# Antibody substitutions against ThiS

The target is the bacterial sulfur carrier protein ThiS.

Target sequence: MISLEVNGKAVQLEGPTPLLAYIEQLGVNPRTVAVEHNGEILERTAYASITLRDGDRVEIVRMVGGGGFL

Starting antibody, numbered sequentially along each chain: VH: QVQLVQSGAEVKKPGASVKVSCKASGYNFLDSFIHWVRQAPGQGLEWMGYIIIRIGKKEYNQKFKDRVTMTRDTSTSTVYMELSSLRSEDTAVYYCARTSSDDPGIKYWGQGTLVTVSS VL: DVVMTQSPLSLPVTLGQPASISCRSSQSLVDDDGNNLLHWFQQRPGQSPRRLIYKASNRSSGVPDRFSGSGSGTDFTLKISRVEAEDVGVYYCSQNVQTPYTFGGGTKVEIK

All structures and binding changes here are computed predictions, not measurements.

## Mutant 1

Q: Heavy-chain R54 contacts target V61 and forms a salt bridge with target E59, while heavy-chain D103 has no steady contact. What do R54D and D103P do?

A: Predicted binding is greatly reduced, and no reliable pose emerges. Aspartate may repel the glutamate that arginine attracted, though proline could also distort its loop.

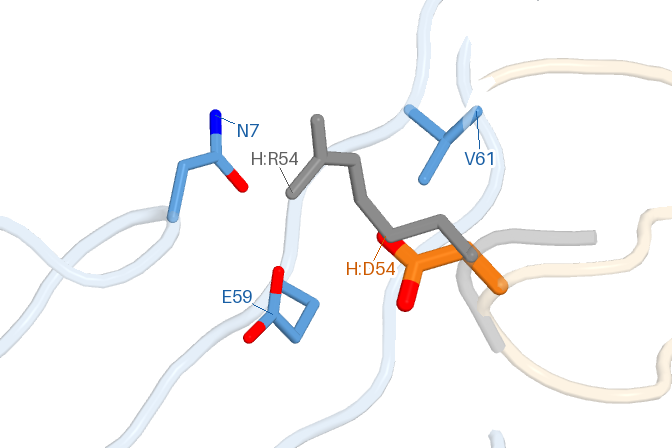
Heavy-chain R54D near target N7, E59 and V61, with the old side chain gray, the new orange and the target blue. Throughout, dashed lines are the polar contacts of just the one model drawn; the description keeps to bonds found in a majority of the models.

## Mutant 2

Q: Heavy-chain F33 rests on target V61 and M63, and heavy-chain K57 on target I41. How do F33W and K57M fare?

A: They rank worse. The pose is uncertain, so crowding by the larger tryptophan is only a guess.

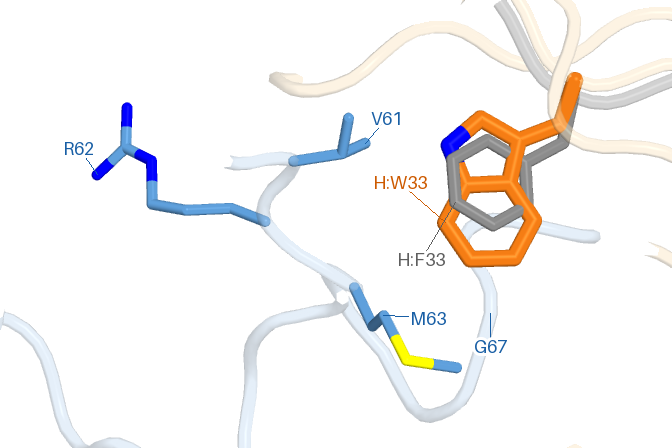
Heavy-chain F33W near target V61, R62 and M63.

## Mutant 3

Q: Heavy-chain S101 grazes target R62 and V64, and heavy-chain D102 has no regular partner. What follows from S101Y and D102T?

A: Computed binding goes down, without a dependable pose. Added bulk or lost negative charge near target R62 could be responsible.

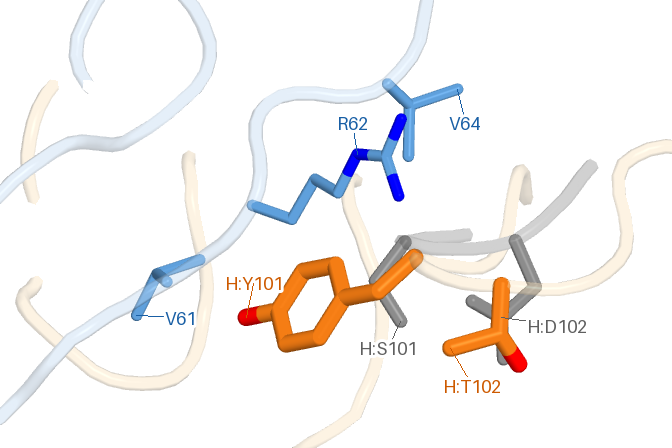
Heavy-chain S101Y and D102T near target R62 and V64.

## Mutant 4

Q: Heavy-chain Y50 leans on target M63, whereas heavy-chain L30 makes no lasting contact. What about L30R with Y50L?

A: The pair is predicted to boost binding and becomes the template. L50 meets target F69, as do heavy-chain I52 and E59, although I52 leaves target V61. R30 finds no partner. The smaller leucine plausibly makes room for the target's ring, but neither substitution is tested alone.

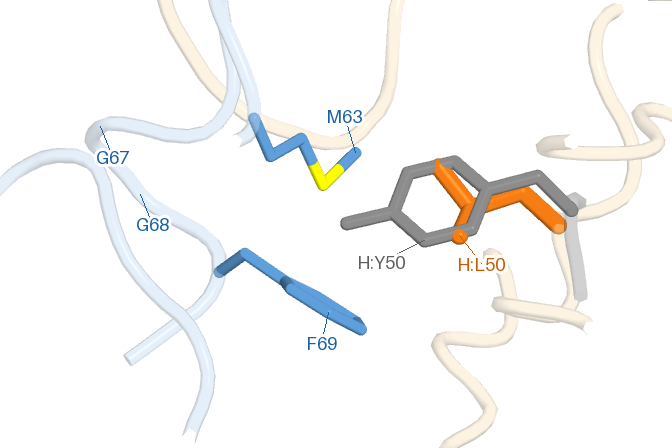
Heavy-chain Y50L near target M63 and F69.

## Mutant 5

Q: Heavy-chain F33 covers target V61 and M63, and light-chain Y101 hydrogen-bonds to the target's G65 backbone. What happens with F33R and Y101K?

A: The mutant ranks far worse and has no trustworthy pose. Trading aromatic rings for positive charges probably suits this largely nonpolar patch poorly.

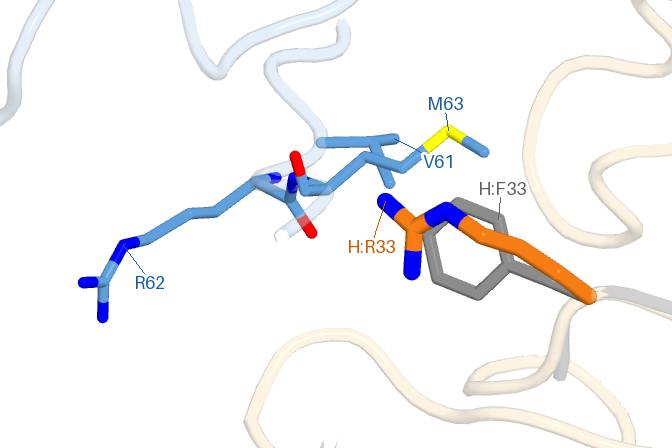
Heavy-chain F33R, overlaid on the template's pose, near target V61, R62 and M63.

## Mutant 6

Q: Heavy-chain K57 touches target I41 and F69, while heavy-chain S101 skims target R62 and V64. How do K57Y and S101I compare?

A: Predicted binding is reduced. Y57 contacts target A34, I41 and M63 and hydrogen-bonds to target R44, while I101 reaches target G68 and F69. However, the pose moves and heavy-chain L50 and I52 lose F69, so the added bulk seems to displace useful packing.

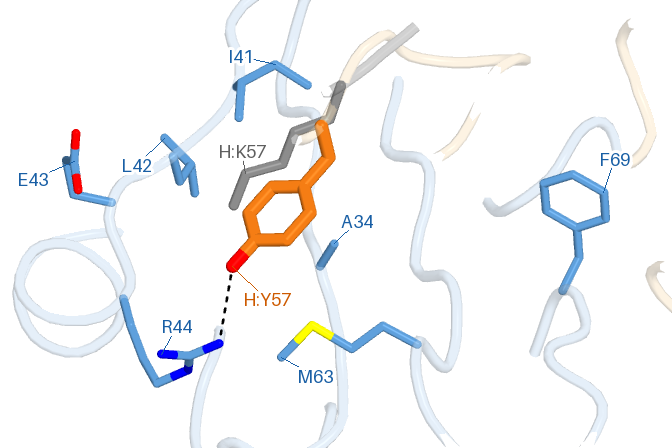
Heavy-chain K57Y near target A34, I41, R44, M63 and F69.

## Mutant 7

Q: Heavy-chain L50 lies against target F69, and light-chain D33 has no steady contact. What is the effect of L50R and D33E?

A: They are predicted to diminish binding. E33 gains a salt bridge to target R62, but R50 only brushes target M63. In the altered pose, heavy-chain D31 meets F69 in place of heavy-chain I52 and E59. Arginine is probably a poor fit for this nonpolar spot.

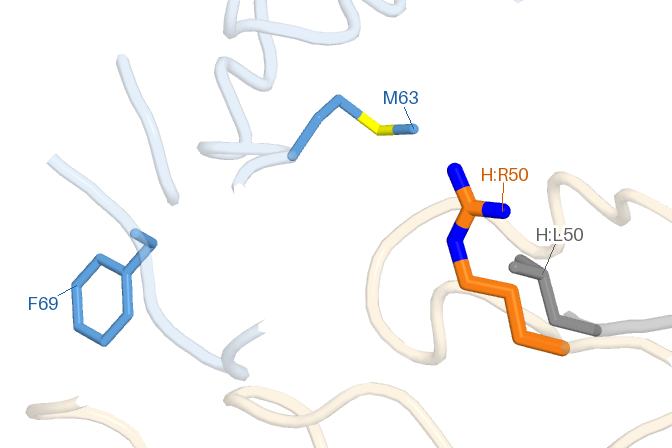
Heavy-chain L50R near target M63 and F69.

## Mutant 8

Q: Neither heavy-chain S100 nor D102 touches the target consistently. What comes of S100E and D102E?

A: Computed binding goes up, and both join the template. E102 forms a salt bridge with target R62, while E100 stays unengaged and heavy-chain I52 loses target M63. Glutamate's extra reach over aspartate is a likely explanation, though E100 may contribute indirectly.

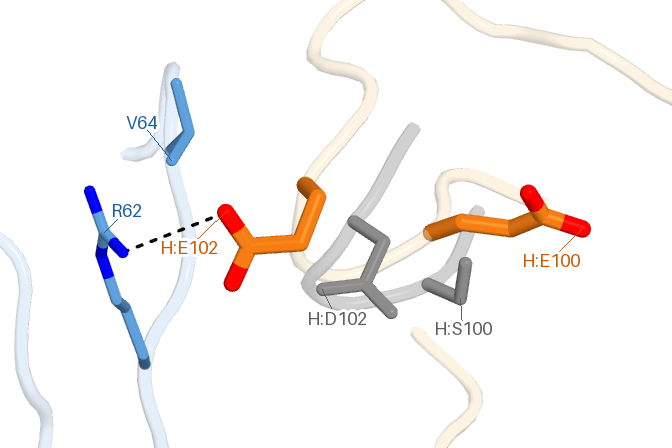
Heavy-chain D102E and S100E near target R62 and V64.

## Mutant 9

Q: Heavy-chain L50 and light-chain T99 both contact target F69, and T99 hydrogen-bonds to the target's G68 backbone. What do L50E and T99Q bring?

A: The pair is predicted to be very harmful. Neither new residue holds a contact, the pose changes, and heavy-chain I52 and E59 also release F69. These longer polar side chains apparently dismantle the ring's seat.

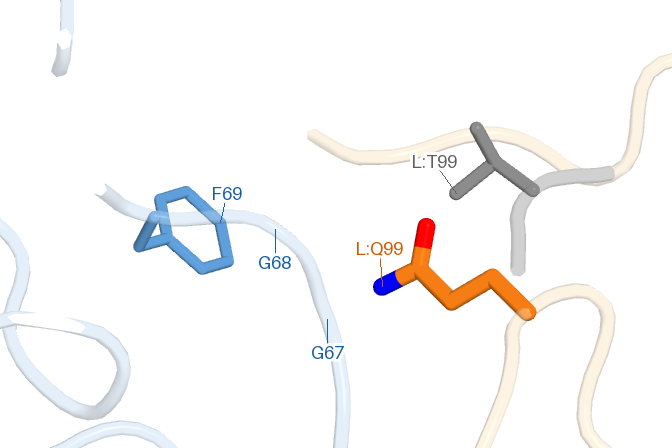
Light-chain T99Q near target G67, G68 and F69.

## Mutant 10

Q: Heavy-chain F33 sits on target V61 and M63, and light-chain Q98 grazes target G68. Where do F33V and Q98N lead?

A: Predicted binding is sharply reduced. Both shorter residues lose touch as the pose shifts, and heavy-chain S101 loses a backbone hydrogen bond to target V64. Heavy-chain I52 picks up V61 and M63, but valine is probably too small to replace the ring.

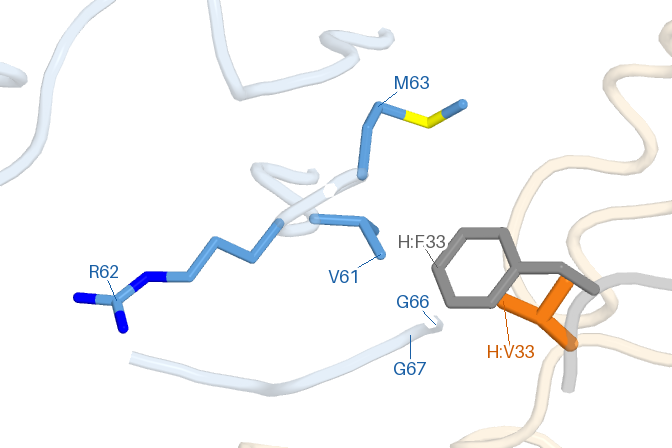
Heavy-chain F33V near target V61, R62 and M63.

## Mutant 11

Q: Heavy-chain K57 contacts target I41 and F69, while light-chain V97 brushes target G67 and G68. How do K57M and V97Y rank?

A: They rank far worse. M57 keeps lysine's partners, and Y97 makes a backbone hydrogen bond with target G66. Yet the pose moves, pulling heavy-chain S101 and P104 off target V64 and light-chain T99 off F69. Tyrosine's bulk may be responsible, though K57M also appears in mutant 2.

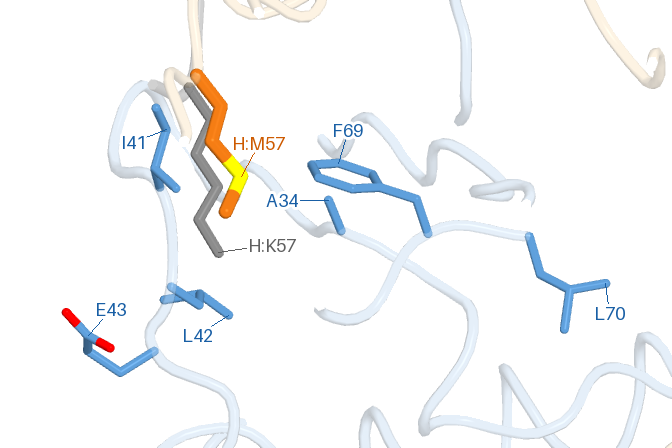
Heavy-chain K57M near target I41 and F69.

## Mutant 12

Q: Heavy-chain L50 supports target F69, and heavy-chain I106 has no lasting contact. What results from L50Y and I106F?

A: Computed binding goes down. Y50 returns to target M63, F106 finds no partner, and heavy-chain I52, K57 and E59 lose F69. This fits the idea that tyrosine takes up room the target's ring needs.

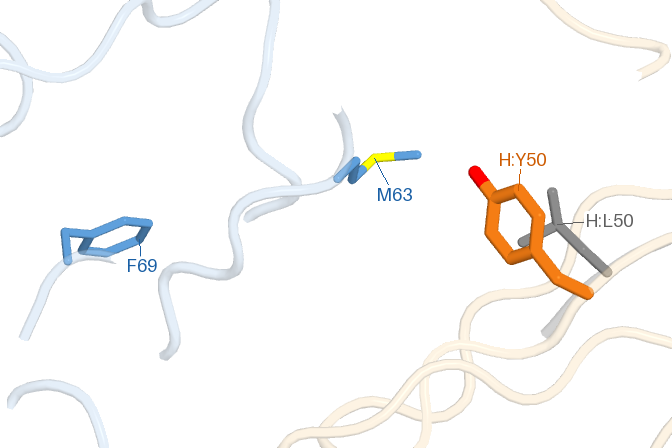
Heavy-chain L50Y near target M63 and F69.

## Mutant 13

Q: Heavy-chain R54 pairs with target E59 and touches target V61, while heavy-chain S101 hydrogen-bonds to the target's backbone at R62 and V64. What about R54I with S101A?

A: They are predicted to diminish binding greatly. I54 retains only V61, A101 merely grazes V64, and heavy-chain L50 and P104 lose their packing. The missing salt bridge and hydrogen bonds could each matter.

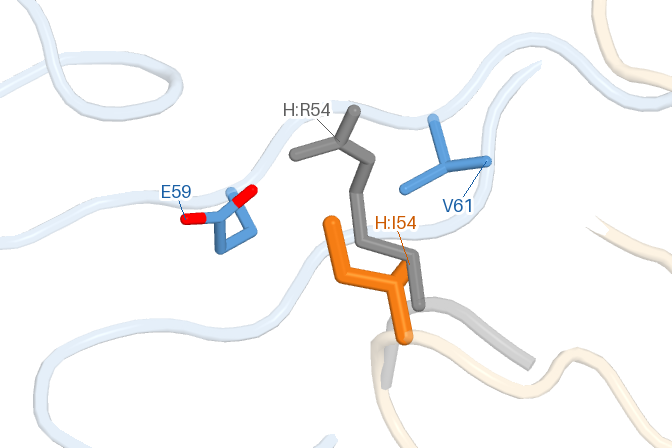
Heavy-chain R54I near target E59 and V61.

## Mutant 14

Q: Heavy-chain I106 has no steady partner, and light-chain Q98 skims target G68. What do I106F and Q98H do together?

A: Predicted binding is improved, making this the template. Neither new residue touches the target consistently. Heavy-chain I52 regains target V61 and light-chain L37 meets target V64, while heavy-chain I52 and K57 leave target F69. The contacts offer no clear explanation, and F106 also appears in mutant 12, which ranks worse.

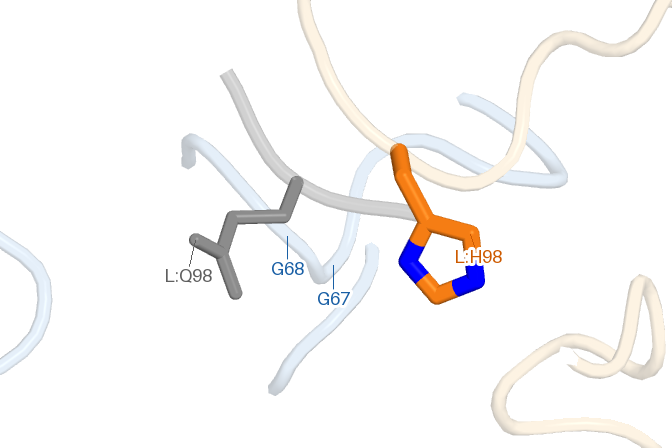
Light-chain Q98H near target G67 and G68.

## Mutant 15

Q: Heavy-chain L50 touches target M63 and F69, and heavy-chain I55 touches target E36, I41 and E59. How do L50S and I55V fare?

A: Predicted binding is essentially unchanged, so the template stays. S50 keeps F69, and V55 trades I41 for target A34 and V35. Heavy-chain I52 moves onto M63 and F69, and heavy-chain K57 forms a salt bridge with target E43, perhaps compensating for the smaller side chains.

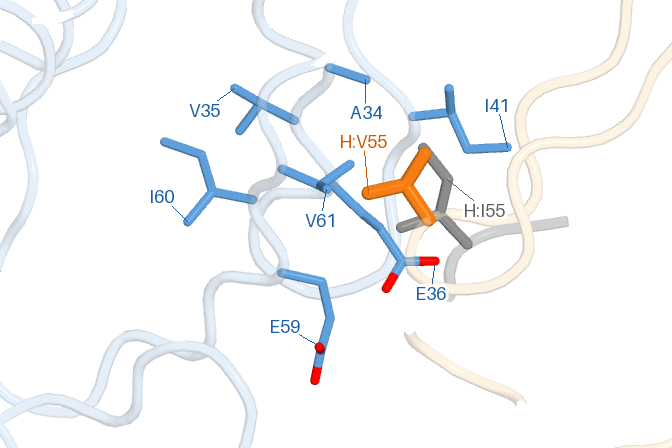
Heavy-chain I55V near target A34, V35, E36, I41 and E59.

## Mutant 16

Q: Light-chain D31 grazes target V64 and G65, and light-chain D32 forms a salt bridge with target R31. What follows from D31E and D32A?

A: Computed binding goes down steeply. E31 only brushes V64, and A32 only target T32. Hydrogen bonds from light-chain D33 to target N29 and from heavy-chain S101 to V64 also disappear. Losing the salt bridge is a likely cause, though D31E may share responsibility.

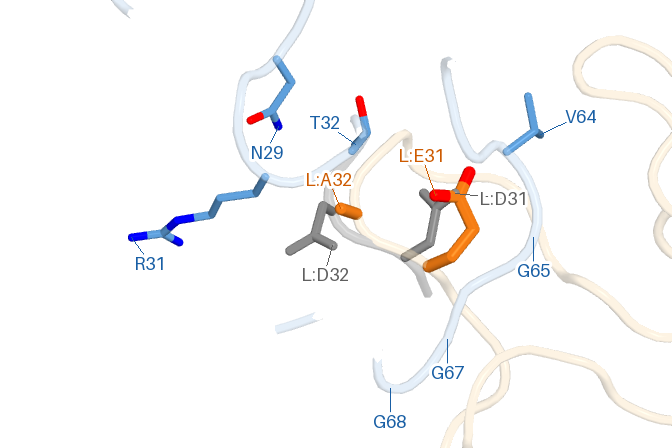
Light-chain D32A and D31E near target N29, R31, T32 and V64.

## What ThiS wants from a binder

The best design is mutant 14, whose predicted binding is far better than the starting antibody's. It carries heavy-chain L30R, Y50L, S100E, D102E and I106F, plus light-chain Q98H.

Final sequence: VH: QVQLVQSGAEVKKPGASVKVSCKASGYNFRDSFIHWVRQAPGQGLEWMGLIIIRIGKKEYNQKFKDRVTMTRDTSTSTVYMELSSLRSEDTAVYYCARTESEDPGFKYWGQGTLVTVSS VL: DVVMTQSPLSLPVTLGQPASISCRSSQSLVDDDGNNLLHWFQQRPGQSPRRLIYKASNRSSGVPDRFSGSGSGTDFTLKISRVEAEDVGVYYCSQNVHTPYTFGGGTKVEIK

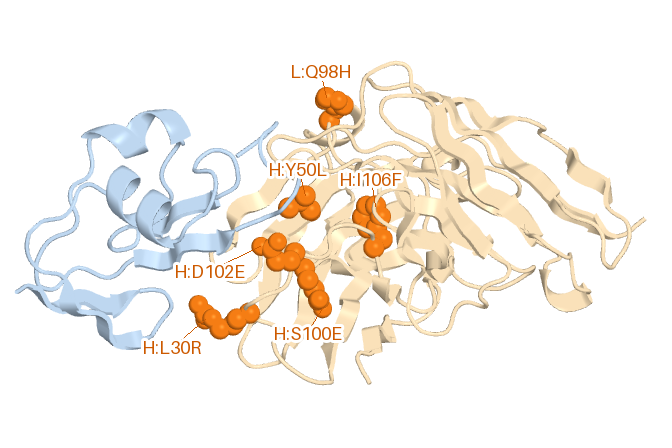
The final complex, with the target pale blue, the antibody pale orange and the changed side chains as orange spheres.

With the caveat that substitutions come in pairs, the predictions favor a nonpolar center. Phenylalanine at heavy-chain 33 covers target V61 and M63, and leucine or serine at heavy-chain 50 leaves room for target F69, which light-chain T99 also contacts. Small, polar heavy-chain S101 bonds to the target's backbone beside heavy-chain P104, which rests on target V64.

Around this center, they favor complementary charges: heavy-chain R54 for target E59, heavy-chain E102 and light-chain D33 for target R62, and light-chain D32 for target R31.

They argue against replacing heavy-chain F33, S101 or K57, putting charge or tyrosine at heavy-chain 50, and removing salt bridges. New contacts are not enough, since every mutant that shifts the pose ranks worse.